A minibinder against the NUDIX enzyme YjhB

A loop tyrosine marked one edge of the binding site on ADP-ribose pyrophosphatase YjhB, a NUDIX-family enzyme from Verrucomicrobiaceae. Nearby lay a glutamate-rich helix and strands bearing aromatic side chains. All structures and binding outcomes described here were computed, and none was measured.

Target sequence, possibly a single domain: MHPHIPTEARLASRVILIDEQDRVLFFRGTEPLTGKTFWLMPGGGLDTGESFEDAARRELYEETGITAPLSTCVWFRRHRHTWNGQDADQFERFFVARTRSTQAISGTNPDSYMSELRWWSLSELIDSTDDFAPRRIAHLLPAILRADFPELPIDCGV

Starting binder, 92 residues: KVTLKEFLKKLLGLDEDDDESLKDLVKRFKEKISEGEISDSKLKRIKRSVPDTEENQILLRFINKVIRYINGPKSPDFLITINFMIGQIAKQ

Initially, the binder's helix 2 met that tyrosine, Tyr113, while helix 4 faced the target's acidic helix. The following loop and helix 5 lay across the strands. Each trial mutated the best design so far.

1. With Pro76Gln, the binder was predicted to hold the target about as firmly as the starting design did. This loop proline had rested on the target's Trp83. The variant could not be placed reliably, leaving the glutamine's contacts unknown, and proline stayed.

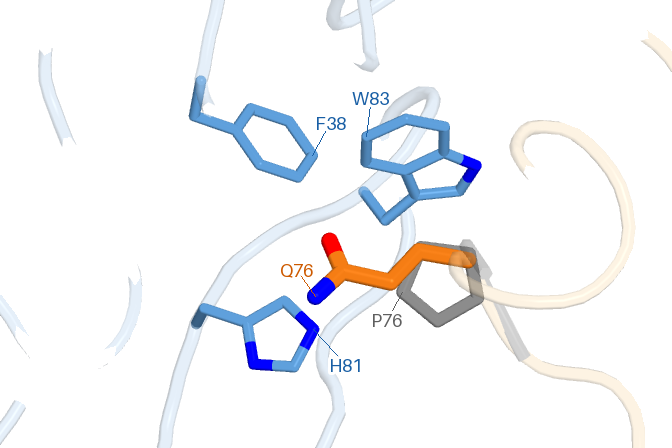
Pro76Gln near target Phe38, His81 and Trp83, with the old side chain gray, the new one orange and target residues blue. These views use one predicted model apiece and draw its polar contacts as dashes; only those that persist from model to model count as bonds in the text.

2. The binder bearing Ile80Leu engaged the target, as modelled, about as tightly as the best design so far. In helix 5, leucine kept the contacts with target Gly29 and Phe38 and the backbone hydrogen bond to Ser115, but exchanged Phe27 for Leu40. This hydrophobic patch apparently accepted either isomer. Isoleucine was retained.

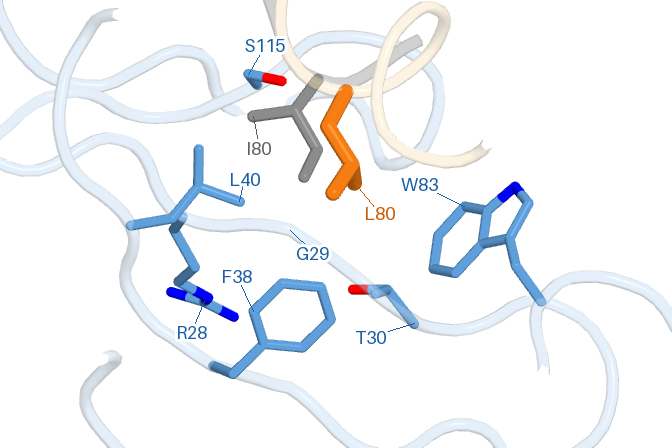
Ile80Leu among target Gly29, Phe38, Leu40 and Ser115.

3. The variant combining Val26Lys, Pro73Asp, Ser75Glu and Pro76Ser was probably a weaker binder than the best design so far, by prediction. Val26 had touched target Tyr113, Pro73 and Ser75 had met Arg10, and Pro76 had met Trp83. Losing nonpolar contacts and loop-stiffening prolines may have hurt, but no dependable pose emerged and no single mutation could be blamed. All were discarded.

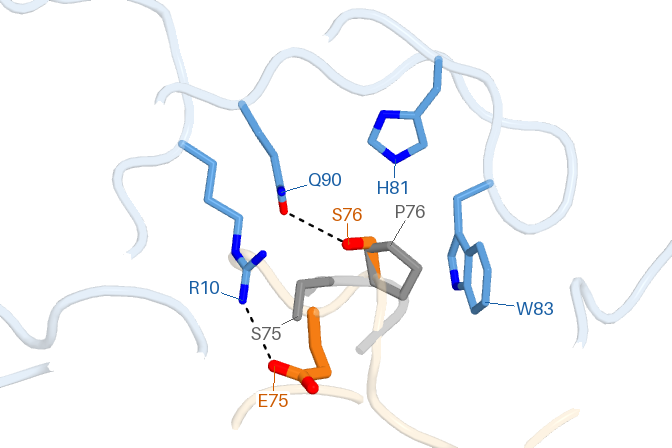
Ser75Glu and Pro76Ser near target Arg10, His81, Trp83 and Gln90.

4. Pro76Arg was expected to have little effect on affinity. Arginine still lay against target Trp83, reached Phe38 and His81, and formed a salt bridge with Glu31. The added contacts brought no evident gain, and the mutation was not kept.

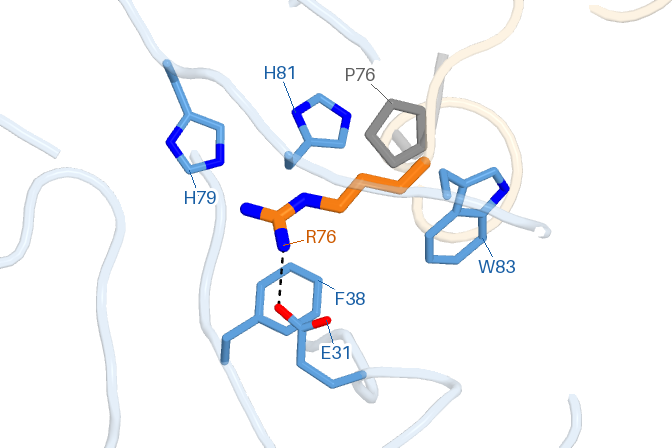
Pro76Arg with target Glu31, Phe38, His81 and Trp83.

5. In the Gln88Thr variant, the predicted interaction was roughly preserved. The shorter helix 5 side chain left target Ile105 and found no lasting partner, while binder Lys65 gained a salt bridge to target Glu62. The Ile105 contact seemed dispensable, though glutamine stayed.

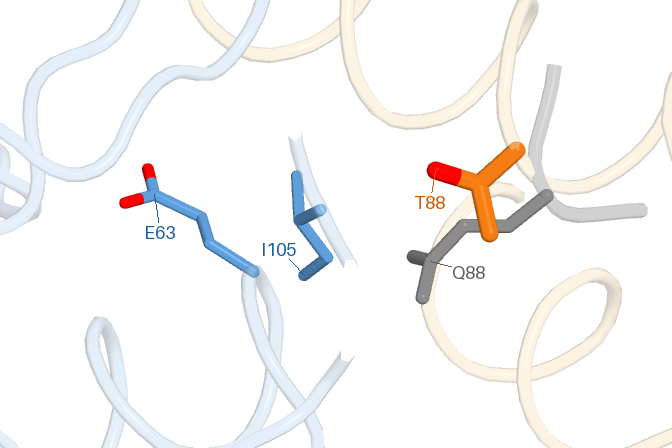
Gln88Thr near target Glu63 and Ile105.

6. With Lys30Ile, the modelled binder held the target about as firmly as before. Isoleucine in helix 2 could not replace lysine's hydrogen bond to the backbone of target Tyr113, and binder Asp77 also lost its salt bridge to target Arg10. Neither bond appeared essential. Lysine remained.

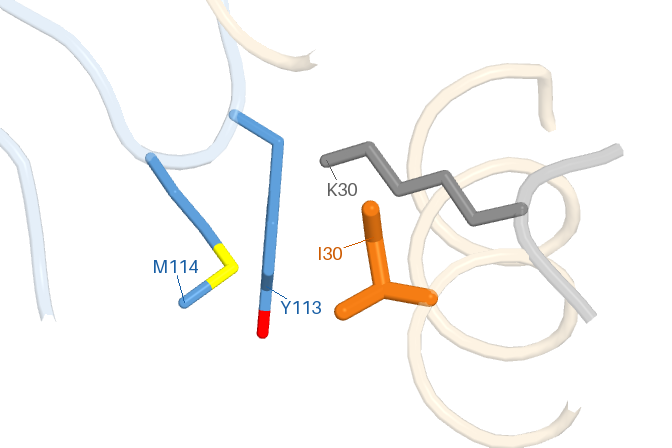
Lys30Ile beside target Tyr113 and Met114.

7. The binder bearing Arg61Phe was predicted to engage the target less tightly than the best design so far. This helix 4 arginine had lain against target Tyr61 and Glu62 and donated hydrogen bonds to their backbone. A phenyl ring cannot do the latter, a plausible cause, although the variant's pose was uncertain. Arginine stayed.

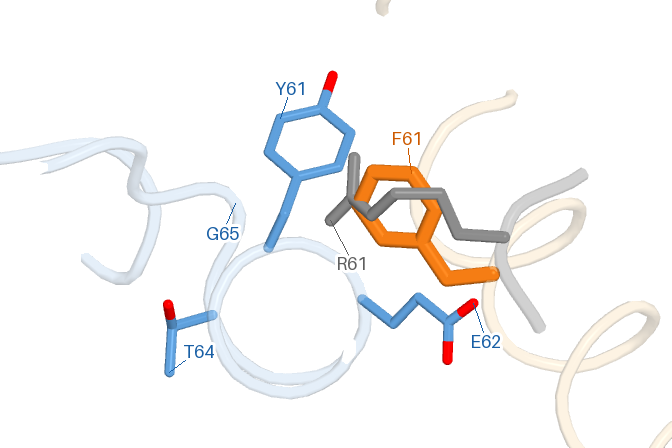
Arg61Phe near target Tyr61, Glu62, Thr64 and Gly65.

8. The Gln88Glu variant was computed to be about as good a binder as the best design so far. It put a negative charge on the side chain that had touched target Ile105. No trustworthy pose showed where that charge went, and the starting design remained the reference.

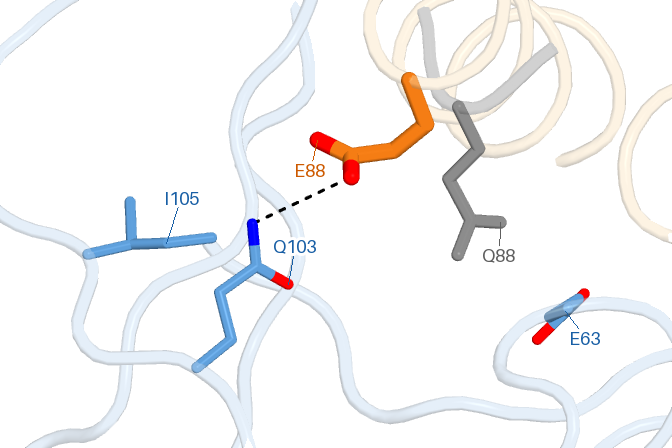
Gln88Glu near target Glu63, Gln103 and Ile105.

9. The predicted effect of Phe84Val on affinity was highly beneficial. Phenylalanine in helix 5 had contacted target Phe27, Ile105 and Leu117; valine gave up Ile105 and added Ser115 and Glu116. Binder Asn83 gained a backbone-to-backbone hydrogen bond with target Ser115, and binder Leu22 and Ala90 reached Tyr113 and Met114, respectively, although Lys30 lost its bond. The smaller side chain probably let the helix settle against this target loop. The variant became the best design so far.

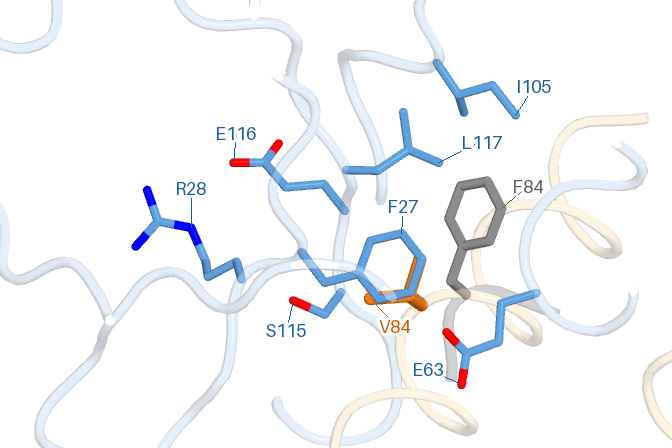
Phe84Val among target Phe27, Ile105, Ser115, Glu116 and Leu117.

10. In the Arg68Gln variant, the predicted interaction was greatly weakened. Arg68 in helix 4 had formed salt bridges with target Asp47 and Glu62, despite the like charge of nearby Arg58. The variant had no reliable pose, but a shorter, neutral amide presumably could not bridge those acids. It was dropped.

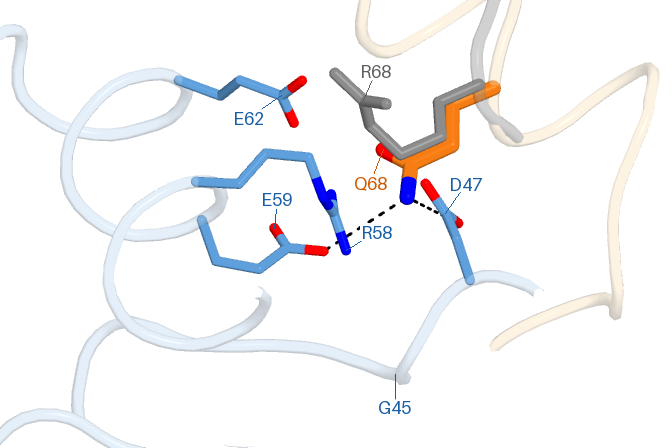
Arg68Gln near target Asp47, Arg58 and Glu62.

11. With Pro76Ala, Asp77Tyr, Ile80Val and Thr81Val together, the binder was predicted to hold the target more firmly. Ala76 stayed on target Trp83, and Tyr77 traded salt bridges with Arg10 and Arg14 for packing on Leu40. Val80 kept Gly29, Phe38 and Leu40 but left Trp83. Val81 lost threonine's hydrogen bond to Glu63, still touched that residue, and gained Phe27. Nonpolar packing may have suited these strands better, though no mutation could be credited alone. All were carried forward.

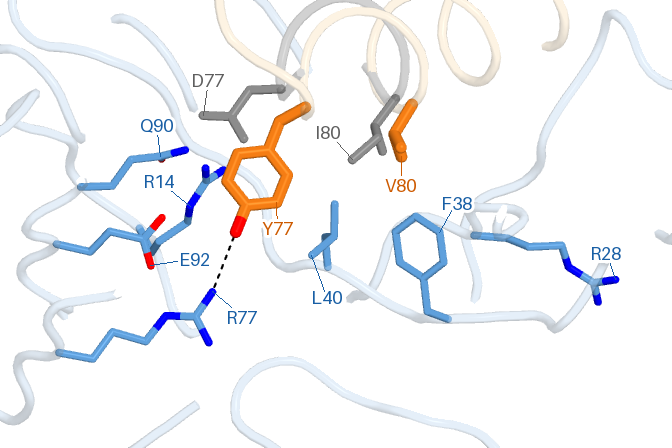
Asp77Tyr and Ile80Val near target Arg14, Phe38 and Leu40.

12. The binder bearing Ala76Glu engaged the target more tightly in the model than the best design so far. Alanine had merely touched target Trp83. Glutamate lay against both Trp83 and His81, hydrogen-bonded to the histidine, and made a backbone hydrogen bond to the tryptophan. Its length and carboxylate probably suited this pair. Binder Leu22 also regained Tyr113, lost in the previous trial. Glu76 was adopted.

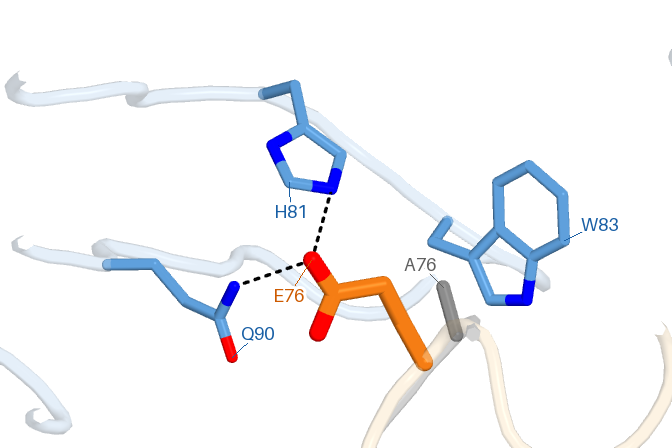
Ala76Glu with target His81, Trp83 and Gln90.

13. Versus the best design so far, the Met85Leu variant was predicted to be the weaker binder. Both side chains touched target Glu63 from helix 5, though binder Gln88 lost its contact with target Leu117. Branched leucine may have fitted less easily, but the contacts explained little. Methionine stayed.

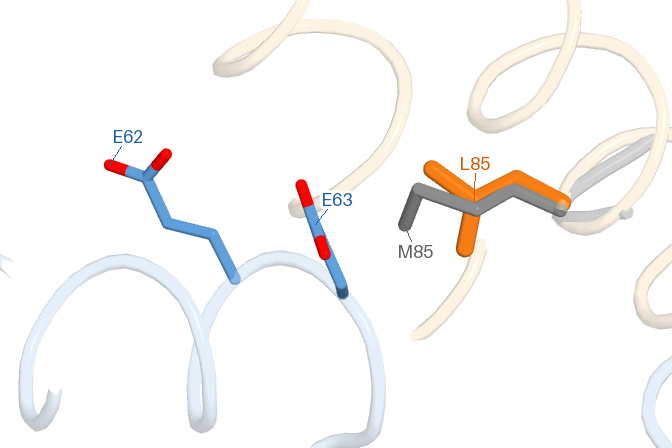
Met85Leu beside target Glu62 and Glu63.

14. The expected effect of Ser75Val, Glu76Ala, Gly87Ser and Gln88Trp together was strongly detrimental. Val75 only grazed the target, and Ala76 forfeited the hydrogen bonds to His81 and Trp83. Ser87 bonded to target Glu116, while Trp88 moved from Leu117 to Thr64 and Ile105. The binder shifted, and its Leu22, Lys23 and Val26 all left Tyr113. Given trial 12, Ala76 probably contributed, and added bulk in helix 5 may have caused the shift. None was kept.

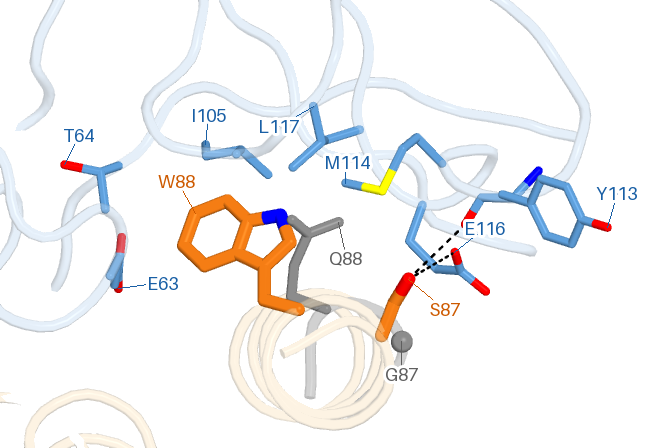
Gln88Trp and Gly87Ser near target Thr64, Ile105, Glu116 and Leu117.

15. In the variant carrying Lys23Met, Arg61Lys, Glu76Arg and Val81Tyr, the modelled interaction was much weakened. Met23 moved from target Tyr113 to Asp111. Lys61 only touched Glu62, without arginine's backbone bond, and Arg76 abandoned His81 and Trp83 for Glu31. Tyr81 added contacts with Leu40, Pro42 and Gly43 and bonded to the Met41 backbone. These gains may have failed to offset the losses, or the ring may itself have crowded the interface. The set was rejected.

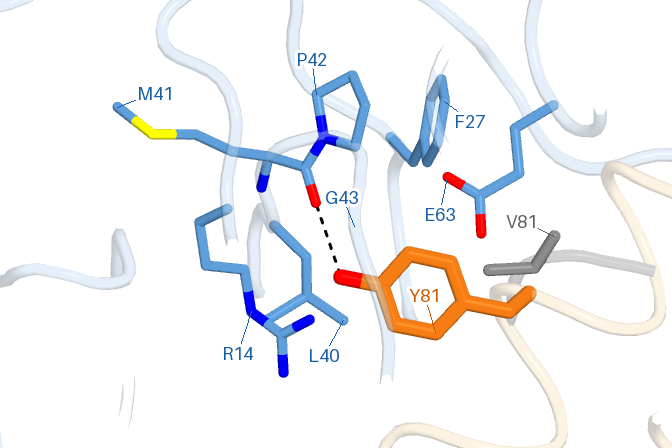
Val81Tyr among target Phe27, Leu40, Met41, Pro42, Gly43 and Glu63.

16. With Asn83Ile, the binder was predicted to hold the target far less firmly. Isoleucine in helix 5 still touched target Met114 and Ser115, but the backbone-to-backbone bond with Ser115 vanished, as did binder Leu22's contact with Tyr113. The branched side chain probably disturbed the close approach of the backbones, and new hydrogen bonds elsewhere did not compensate. Asparagine stayed.

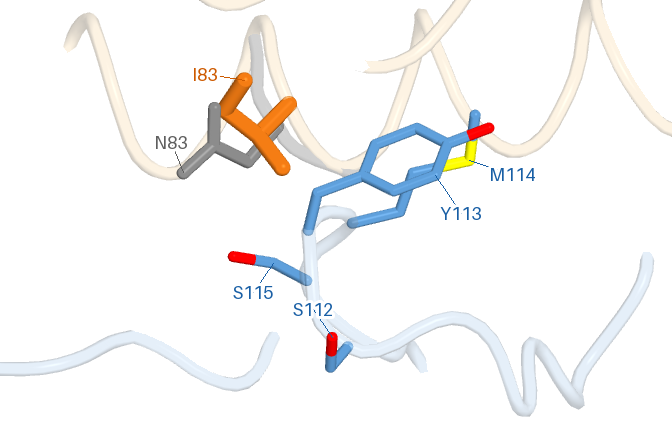
Asn83Ile beside target Tyr113, Met114 and Ser115.

17. The binder bearing Arg68Lys, Glu76Asp, Asn83His and Gly87Phe was computed to engage the target far less tightly than the best design so far. Lys68 and Asp76 kept their charges but shortened the side chains that had reached target Asp47 and Glu62, and His81, respectively. His83 and Phe87 added bulk beside target Met114 and Ser115. Without a credible pose, the causes could not be separated, and the set was discarded.

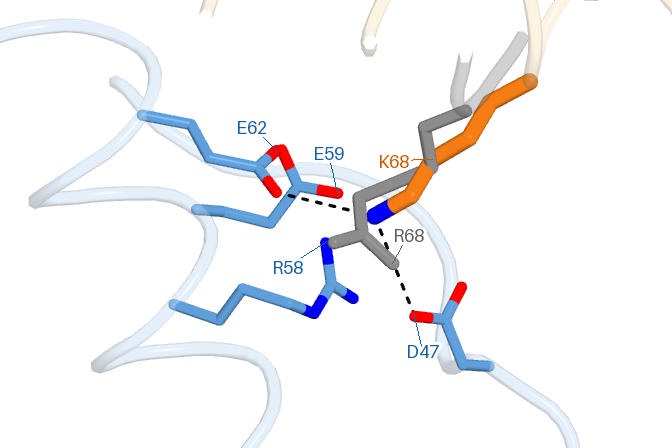
Arg68Lys near target Asp47, Arg58, Glu59 and Glu62.

The best design overall came from trial 12, carrying Pro76Glu, Asp77Tyr, Ile80Val, Thr81Val and Phe84Val. Its interface was modelled with confidence, and its predicted binding far exceeded that of the start.

Final sequence: KVTLKEFLKKLLGLDEDDDESLKDLVKRFKEKISEGEISDSKLKRIKRSVPDTEENQILLRFINKVIRYINGPKSEYFLVVINVMIGQIAKQ

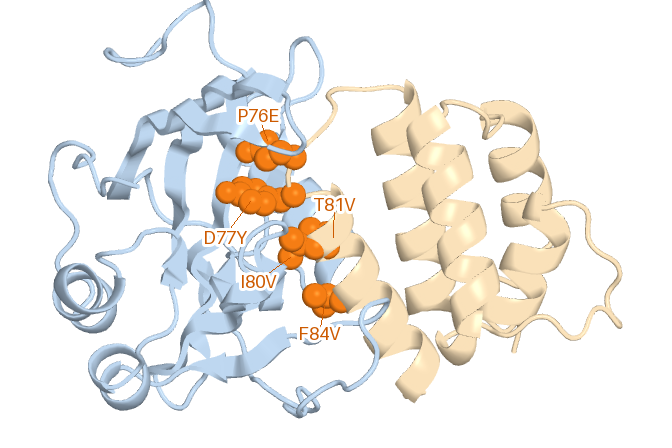
The final complex, with the target pale blue, the binder pale orange and side chains differing from the start as orange spheres.

The predictions favored a close approach of helix 5 to the target's Met114 and Ser115, with compact valine at binder position 84, asparagine at 83 and methionine at 85. At the acidic helix they favored arginines at binder positions 61 and 68, for backbone hydrogen bonding and salt bridges, with Lys65 pairing with target Glu59 and Glu63. Glutamate at 76 suited target His81 and Trp83. Tyr77, Val80 and Val81, supported only as part of a group, covered target Phe27, Phe38 and Leu40, while helix 2 rested on Tyr113.

The predictions argued against phenylalanine at binder position 84, isoleucine at 83, leucine at 85, or neutral replacements for either arginine. Bulk at 81, 87 and 88 was suspect, but appeared only alongside other mutations. Extra contacts alone did not ensure better predicted binding.